The target is a carboxypeptidase regulatory-like domain-containing protein from a Planctomycetota bacterium, or possibly one domain of it. The site is a surface of beta strands and adjoining loops, mixing aromatic side chains with polar ones.

Target sequence: MTCTVFGTVYDSGSTVLTAAVVSTPNVNVNNASGSYYFQTATSGTFNVTATCANYVQQTIAVPVANGQSKSQDFHLTHV

Starting binder, an antibody Fv: VH: EVQLQQSGPELVKPGASVKISCKASGYTSTYYVMNWMKQSPEKSLEWIGEIMNFLDKTTDNQKFKAKATLTVDKSSSTAYMQLKSLTSEDSAVYYCARDDDPYWGQGTSVTVSS VL: DIVLTQSPASLAVSLGQRATISCRASESLNIDGQNWMQWYQQKPGQPPKVLIYAASKLQSGVPARFSGSGSGTDFSLNIHPVEEDDIAMYFCQQYVQNPYTFGGGTKLEIK

Co-folded model of the target and the binder:
Amino acid sequence: MTCTVFGTVYDSGSTVLTAAVVSTPNVNVNNASGSYYFQTATSGTFNVTATCANYVQQTIAVPVANGQSKSQDFHLTHV
Amino acid sequence: EVQLQQSGPELVKPGASVKISCKASGYTSTYYVMNWMKQSPEKSLEWIGEIMNFLDKTTDNQKFKAKATLTVDKSSSTAYMQLKSLTSEDSAVYYCARDDDPYWGQGTSVTVSS
Amino acid sequence: DIVLTQSPASLAVSLGQRATISCRASESLNIDGQNWMQWYQQKPGQPPKVLIYAASKLQSGVPARFSGSGSGTDFSLNIHPVEEDDIAMYFCQQYVQNPYTFGGGTKLEIK
């Protein structure tokens, strides 16, 4: 069963950071204007990292069960 | 302010189809998962399925696979559920709910009269 | 399918007292240390809304007098102190396995 993780990267408020890039090891992450998603064939906990120029990067451990869609947003702090 | 606004009540004959809409407003996120639920007159709740607006993908409760079709229109921020071949067992209140919002849509009553 | 059994089906509680609602699952809802279940409140004439997610985490905007506990197959929703605004149906739901099933509901009344 395919697992899906998706979300949006914001500043410390509610403004979307359209230049943000989300990544996780060994998985191709689709990024579009501050939103992202990736899919995997197996369940697990993924260390998902959001980066954006002039912001402190954030890594969140995201657990996802088999066949589940999991939302994970990021709120980055300006340097 | 975020909200989900569903289409109005439906009174239909057996064998007909209905298409329920769920329009999202006030949300800043681009990607979401829309869930659909059925609440029967005796109050029991059932999950019908979900649709990801960012992939051409639905995940259905097998019980409803032949009954319900889920679609989304990204340009209007509207999700749809079509129920076909209606019988009296389909009479219920139907709800939409986004994965990122604890508040459901207001519900759409469907009454199938013989 | 995972069956969720709620008890009691109804209860009447005096204002200011404690209400406890039970949800028992036919299979464990714990995956990798997380309990994939949540509690809903449905007031008369309204749609359900989320009260508690991940078994014990309070949804934003929900009063602290609501709490959730339990793990694996046995879960509880506690309301203390009970207020008039709490008259509603309460449901549990699991998100471990398709189909995502609900409990049968518990009606809370004020006596």
């Amino acid at each position: 069963m395919t697992c899906t993780v998706f979300g949006t990267v914001y500043d410390s408020g509610s403004t979307v950071l359209t230049a943000a890039v989300v990544s996780t090891p060994n998985v191709n992450v689709n990024n579009a204007s501050g939103s992202y998603y990736f899919q995997t064939a197996t369940s697990g906990t993924f260390n998902v990292t959001a980066t954006c120029a002039n912001y402190v990067q954030q890594t969140i451990a995201v657990p996802v069960a088999n066949g589940q869609s999991k939302s994970q947003d990021f709120h980055l702090t300006h340097v | 302010e975020v909200q989900l606004q569903q289409s109005g009540p439906e009174l239909v004959k057996p064998g007909a189809s209905v298409k329920i809409s769920c329009k999202a407003s006030g949300y800043t996120s681009t990607y979401y998962v829309m869930n659909w639920m059925k609440q029967s007159p005796e109050k029991s709740l059932e999950w019908i399925g979900e649709i990801m607006n960012f992939l051409d993908k639905t995940t259905d409760n097998q019980k409803f696979k032949a009954k319900a079709t889920l679609t989304v229109d990204k340009s209007s921020s509207t999700a749809y559920m079509q129920l076909k071949s209606l019988t009296s067992e389909d009479s219920a209140v139907y709800y939409c709910a986004r994965d990122d919002d604890p508040y459901w849509g207001q519900g759409t009553s469907v009454t199938v009269s013989s | 399918d995972i069956v969720l059994t709620q008890s009691p089906a109804s209860l009447a509680v005096s204002l200011g007292q404690r209400a406890t609602i039970s949800c028992r699952a036919s299979e464990s809802l714990n995956i990798d240390g997380q309990n994939w279940m949540q509690w809903y409140q449905q007031k008369p004439g309204q749609p359900p809304k989320v009260l508690i997610y991940a078994a014990s985490k309070l949804q934003s905007g929900v009063p602290a007098r609501f709490s959730g506990s339990g793990s694996g197959t046995d879960f509880s929703l506690n309301i203390h102190p009970v207020e008039e605004d709490d008259i509603a149906m309460y449901f549990c739901q699991q998100y471990v396995q398709n189909p995502y099933t609900f409990g049968g509901g518990t009606k809370l009344e004020i006596k």

HC and LC mark the binder's heavy and light chains, each numbered sequentially. At the start, the HC loops cover target F6 and Y37, while the LC loops meet target P63 and Q68. Each mutant is made from and compared with the reference, the best design so far. All structures and binding effects here are model predictions, and experiments might show something different.

Is HC Y31F a gain-of-affinity substitution?

Prediction: No, affinity is about unchanged. In CDR-H1, phenylalanine rests against target S35, Y36 and Y37 as tyrosine does, and also reaches A32. HC T30 gains a backbone hydrogen bond to target S35, while HC T28 loses its bond to target Y10. The hydroxyl appears dispensable, but the edit is not kept.

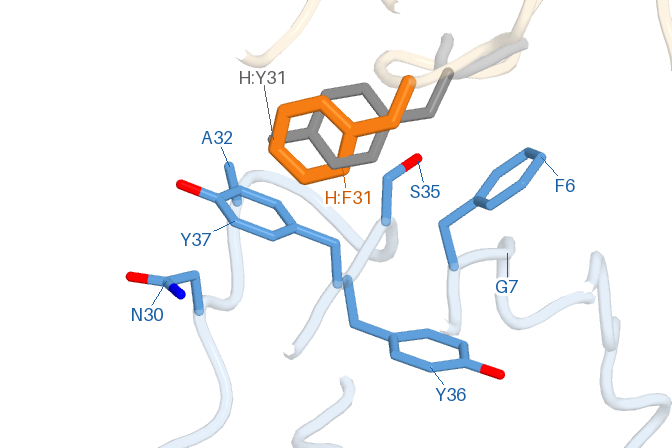
HC Y31F, with the old side chain gray, the new one orange, and target residues including S35, Y36 and Y37 blue. Throughout, dashed lines are the polar contacts of just the one model drawn; a bond that most other predictions lack is treated as absent in the text.

Verdict on HC S29L/E50Y/K57S?

Prediction: Strongly detrimental, so the reference stands. HC E50 in CDR-H2 originally hydrogen-bonds to target S69, whereas HC S29 and K57 only graze the target. Replacing that carboxylate with a bulky ring may be costly, but the mutant cannot be placed reliably, and no single edit can be blamed.

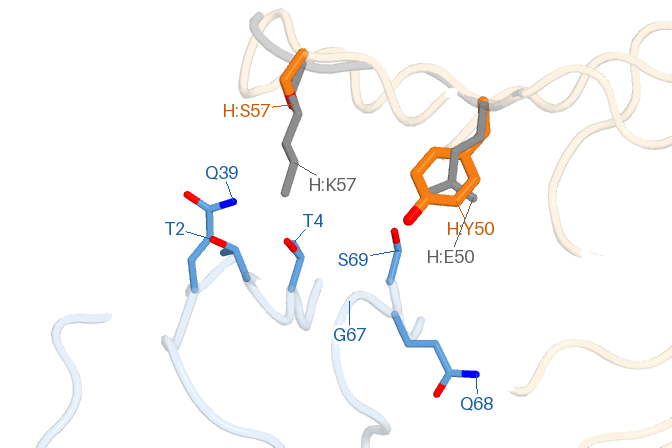
HC E50Y/K57S laid onto the reference pose, near target T4, Q39 and S69.

Is binding lost with HC K57T/D99W plus LC D32T?

Prediction: No, it is roughly preserved. HC D99 in CDR-H3 originally leans on target F6, and neither new HC residue makes a lasting contact. In CDR-L1, LC D32T trades a hydrogen bond to target T45 for packing on G44, and LC Q34 leaves target P63. The contacts do not explain why these losses are tolerated. The reference stays.

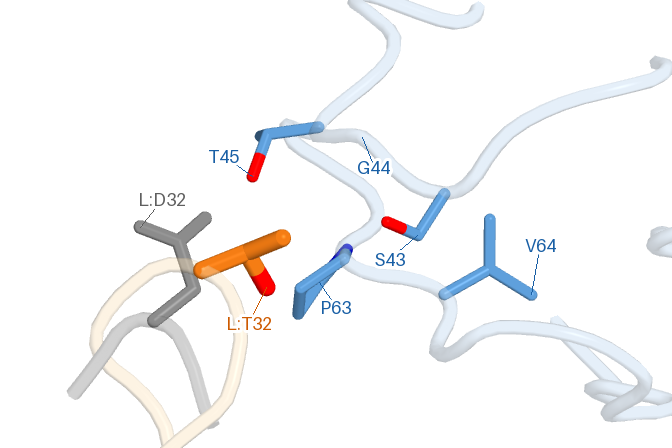
LC D32T beside target S43, G44 and T45.

With HC Y31P/K57L, does the binder become less sticky toward the target?

Prediction: Yes, less sticky, and both edits are dropped. Proline removes the ring lying against target S35, Y36 and Y37 and constrains the backbone. That plausibly matters more than changing the peripheral HC K57, although the edits are not separated and the mutant's pose is uncertain.

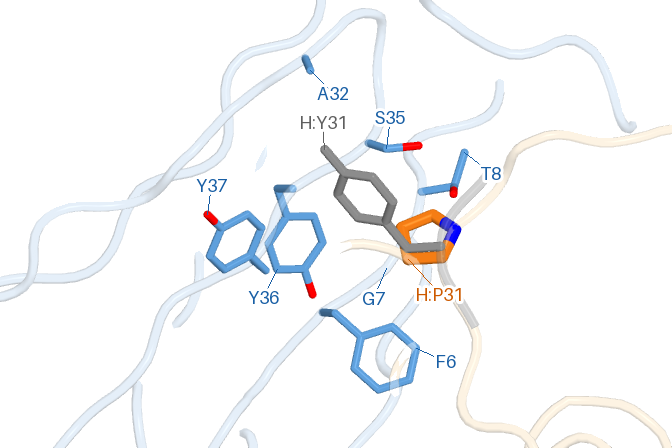
HC Y31P laid onto the reference pose, near target S35, Y36 and Y37.

How does HC S29R/L55W alter the way the binder recognises the target?

Prediction: Recognition worsens, and the reference is retained. Before the edits, HC S29 skims target T8 and Y10, and HC L55 in CDR-H2 fits against target Y37 and Q39. Both replacements are larger, so crowding is possible, but there is no dependable pose to show it.

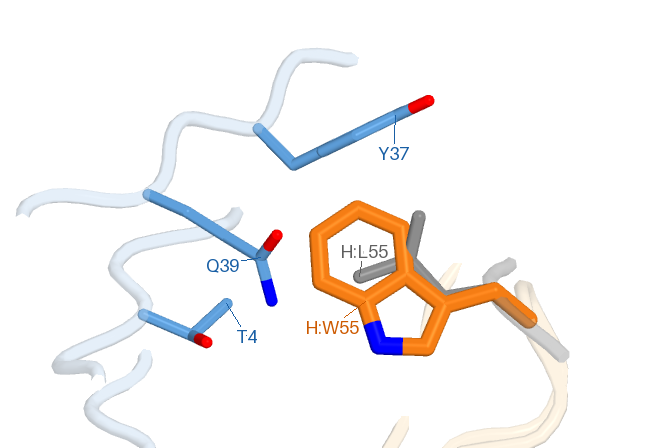
HC L55W with target T4, Y37 and Q39.

Any binding penalty from HC F54Q plus LC Y95R?

Prediction: Yes, a penalty, so neither is adopted. HC F54 in CDR-H2 covers target T4, F6 and Y37, a patch that polar glutamine probably suits poorly. LC Y95 in CDR-L3 makes a backbone hydrogen bond to target Q68, which arginine could in principle keep. With two edits and no trustworthy pose, the cause remains open.

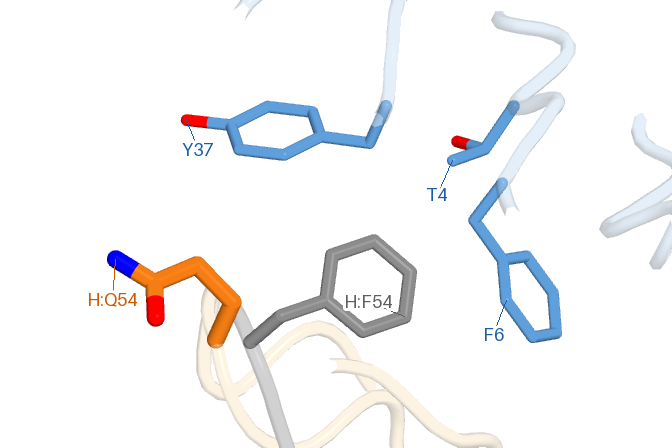
HC F54Q facing target T4, F6 and Y37.

Is LC Y95F a gain-of-affinity substitution?

Prediction: No, affinity stays about level. The hydrogen bond to target Q68 survives, as expected for a bond that uses the backbone and not the tyrosine hydroxyl. The reference keeps tyrosine.

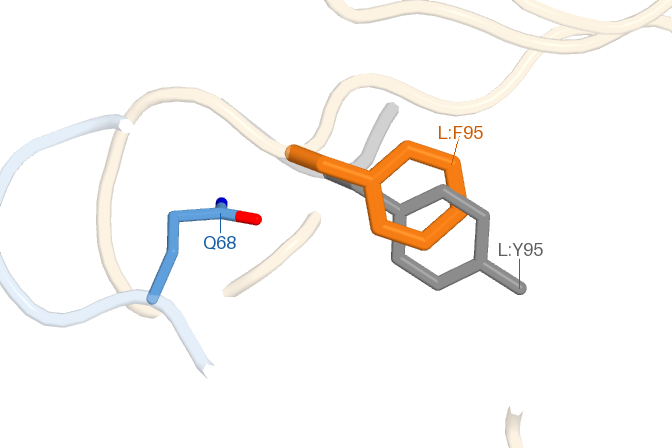
LC Y95F next to target Q68.

Verdict on HC S29R alone?

Prediction: Beneficial, and this mutant becomes the reference. Where serine hardly reaches target T8 and Y10, the long, positive arginine forms a salt bridge with target D73. That pairing seems to outweigh the lost hydrogen bond between HC T28 and target Y10. LC W36 also exchanges contact with target K70 for A65. In hindsight, HC L55W is the likelier liability in HC S29R/L55W.

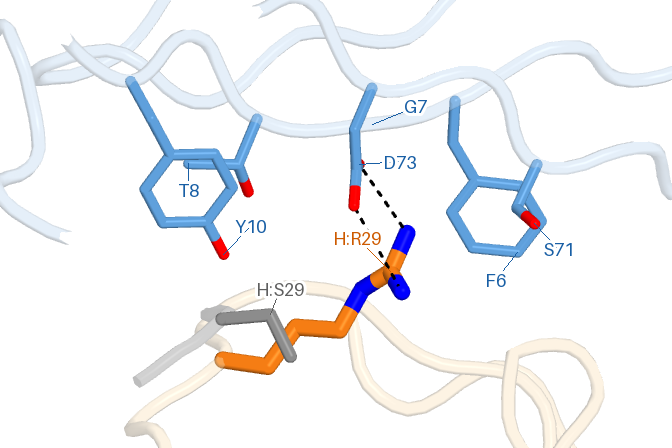
HC S29R among target T8, Y10 and D73.

Is binding lost with HC Y31F/Y32F plus LC I31E?

Prediction: No, it is gained, and all three edits carry forward. HC F31 keeps the packing on target S35, Y36 and Y37, and HC F32 still only brushes target F6. LC I31 scarcely meets target A65, but glutamate packs on A65 and N66 and hydrogen-bonds to target S43 and the N66 backbone. A carboxylate plausibly suits these polar loops, though its contribution is not isolated.

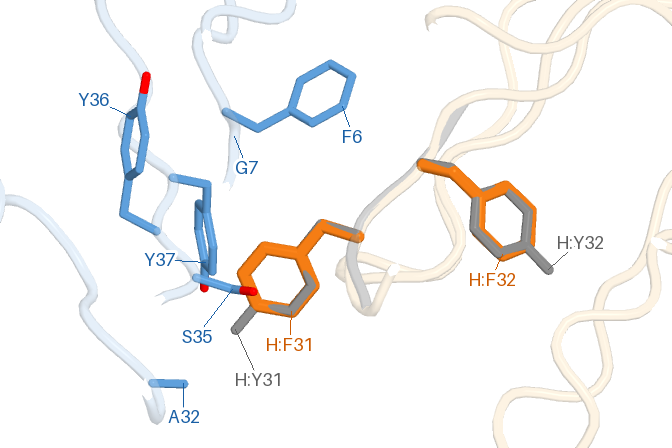
HC Y31F/Y32F near target F6, S35, Y36 and Y37.

With LC L29V, does the binder become less sticky toward the target?

Prediction: No, it becomes stickier, and valine joins the reference. Neither side chain touches the target consistently, so contacts do not explain the gain. The smaller, beta-branched residue might help shape CDR-L1.

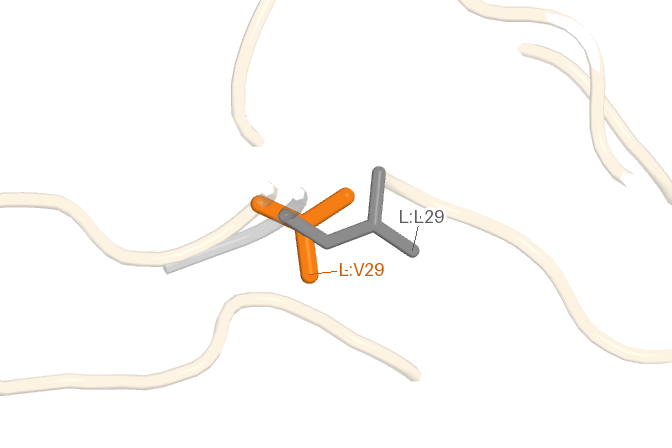
LC L29V, with no target residue close enough to draw.

How does HC T30P plus LC Q34Y alter recognition of the target?

Prediction: Recognition improves, and both edits are kept. HC T30 lies against target S35, whereas proline lies against T8 and may stiffen CDR-H1. LC Y34 meets target P63 as glutamine does, now with an aromatic face, often a good partner for proline. Either edit could be responsible. The gain comes even though HC D100 now sits near the similarly negative target D73.

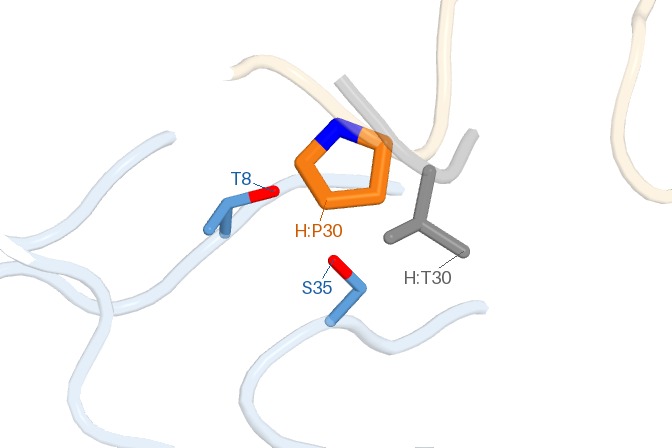
HC T30P with target T8 and S35.

Any binding penalty from LC Y95W?

Prediction: None to speak of, and no bonus either. The backbone bond to target Q68 persists, and LC W36 adds contact with target K70. Ring size seems to matter little at this position, and the reference is unchanged.

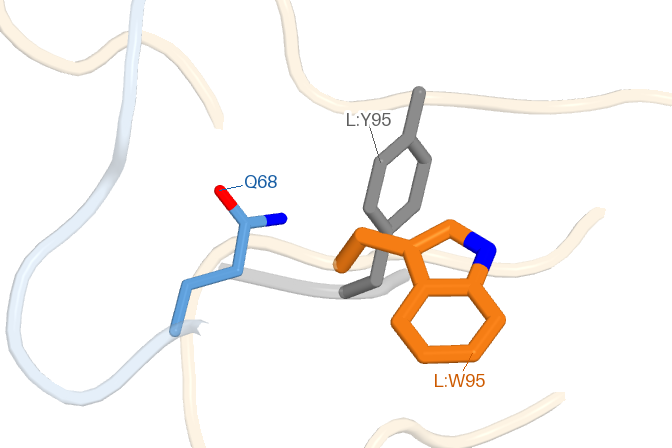
LC Y95W beside target Q68.

Is HC F31W/D99E plus LC D32Y a gain-of-affinity combination?

Prediction: No, it reduces affinity and is set aside. HC W31 adds target F6 and Y37 to the current contacts with S35 and Y36. HC E99 still hydrogen-bonds to target S71 but leaves F6. LC Y32 bonds to target S43 and packs on S43 and G44, giving up aspartate's bond to the G44 backbone. LC E31 also loses its bond to the target N66 backbone. The added packing may not repay these losses, but the edits cannot be judged separately.

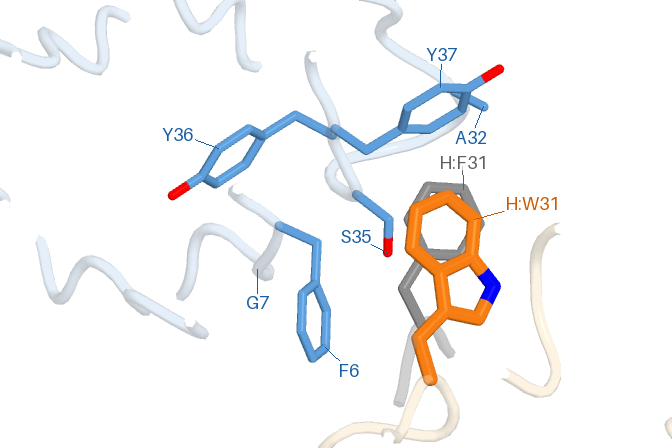
HC F31W alongside target F6, S35, Y36 and Y37.

Verdict on HC F54N?

Prediction: Strongly detrimental, so phenylalanine stays. Its ring spans target T4, F6 and Y37, while asparagine reaches only F6. HC F31 also loses target Y36 and HC D99 loses target F6, and new contacts from HC V33 and M52 do not appear to compensate. A small polar amide seems unable to replace a broad hydrophobic face here.

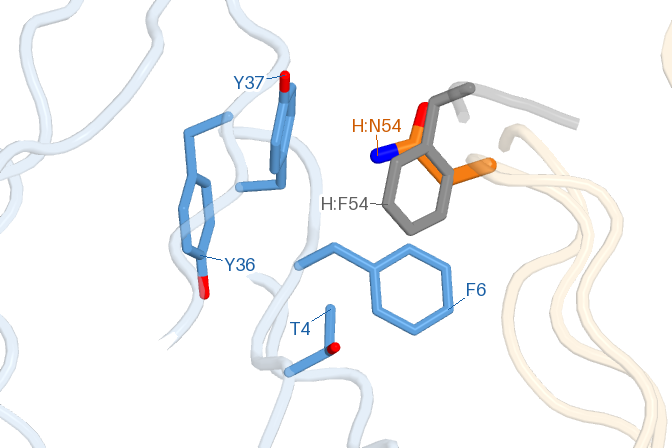
HC F54N with target T4, F6, Y36 and Y37.

Is binding lost with HC K57I?

Prediction: No, it is essentially preserved. Lysine lightly touches target T2 and Q39, and isoleucine grazes only Q39, while LC D32 gains packing on target S43. This edge of CDR-H2 appears not to need its charge. The edit is not carried forward.

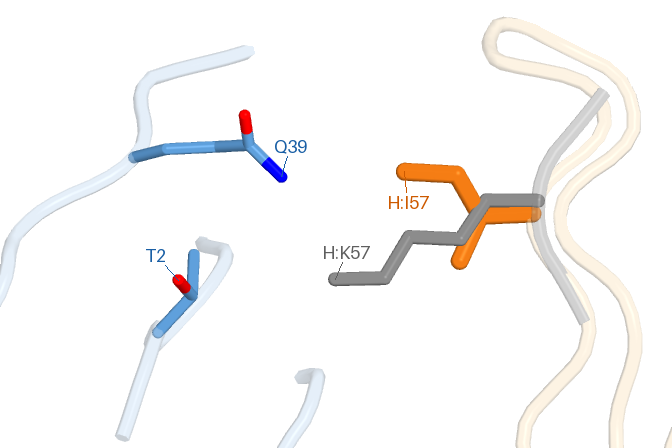
HC K57I near target T2 and Q39.

With HC R29Y, does the binder become less sticky toward the target?

Prediction: Yes, far less sticky, and arginine remains. Tyrosine packs on target T8 and hydrogen-bonds to Y10, but the salt bridge to target D73 is gone. HC Y27 and P30 find new contacts, while HC F54 loses target F6 and HC L55 loses target Y37. The charge pair may therefore help seat the binder as well as attract it.

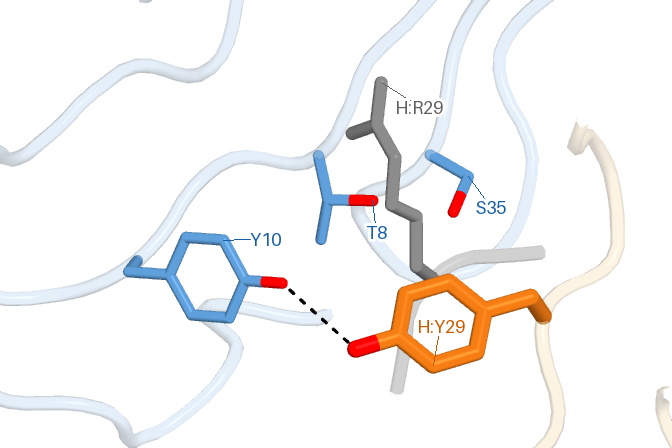
HC R29Y near target T8, Y10 and S35, with the old binder laid onto the new pose.

How does HC Y27F alter the way the binder recognises the target?

Prediction: Recognition is nearly unchanged. Tyrosine in CDR-H1 rests on target Y10 and S14, and phenylalanine only skims them, suggesting that this contact contributes little. The reference stays as it is.

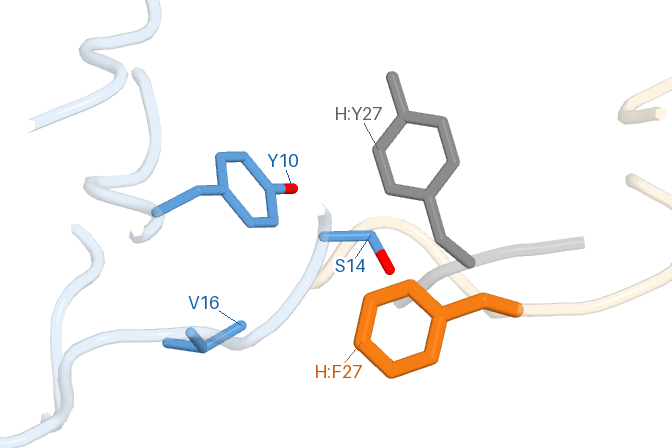
HC Y27F beside target Y10, S14 and V16.

Any binding penalty from HC F54W?

Prediction: No appreciable penalty, and no bonus either. Tryptophan gives up target T4 but still covers F6 and Y37. Set against the glutamine and asparagine mutants, this suggests that covering those two rings is what counts. Phenylalanine is retained.

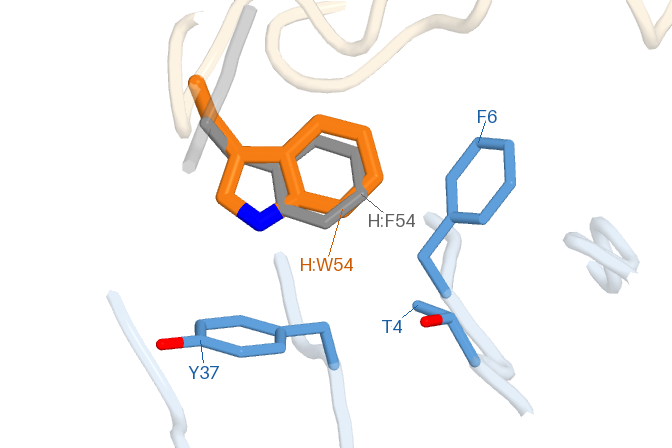
HC F54W facing target T4, F6 and Y37.

The best design overall combines HC S29R/T30P/Y31F/Y32F with LC L29V/I31E/Q34Y. It is predicted to bind far better than the start, with a confidently modelled interface.

Final sequence: VH: EVQLQQSGPELVKPGASVKISCKASGYTRPFFVMNWMKQSPEKSLEWIGEIMNFLDKTTDNQKFKAKATLTVDKSSSTAYMQLKSLTSEDSAVYYCARDDDPYWGQGTSVTVSS VL: DIVLTQSPASLAVSLGQRATISCRASESVNEDGYNWMQWYQQKPGQPPKVLIYAASKLQSGVPARFSGSGSGTDFSLNIHPVEEDDIAMYFCQQYVQNPYTFGGGTKLEIK

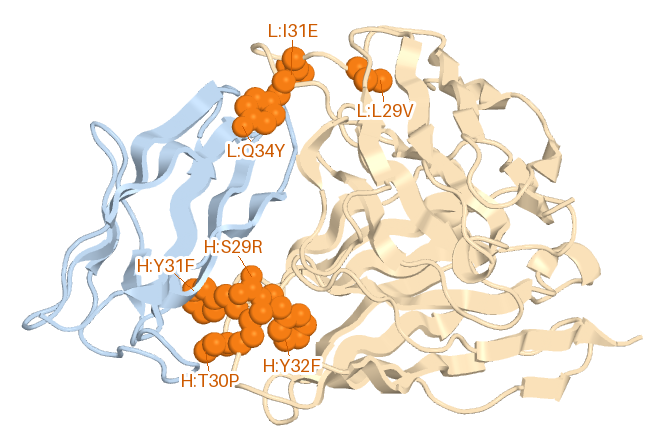
The whole final complex, with the target pale blue, the binder pale orange and side chains that differ from the start as orange spheres.

Against this target, the predictions most clearly favor a long, positive side chain at HC 29 to pair with target D73, and an aromatic ring at HC 54 over target F6 and Y37. Phenylalanine or tyrosine suits HC 31, against target S35 and Y36. The favored design also keeps HC L55 on target Y37, HC E50 bonded to target S69, and LC W36 across target P63, V64, A65 and Q68.

Valine is favored at LC 29, apparently for indirect reasons. Three other choices have support only in combination: glutamate at LC 31 for target S43 and N66, proline at HC 30 for target T8, and tyrosine at LC 34 for target P63. HC 57 tolerates losing its charge, and LC 95 accepts any of the three aromatic residues tested.

The predictions argue against trading the HC 29 salt bridge for a ring or putting a small polar residue at HC 54. More tentatively, they disfavor proline at HC 31 and bulkier residues at HC 50 or 55. Extra contacts alone do not ensure better predicted binding, especially when they displace a charge pair or existing hydrogen bonds.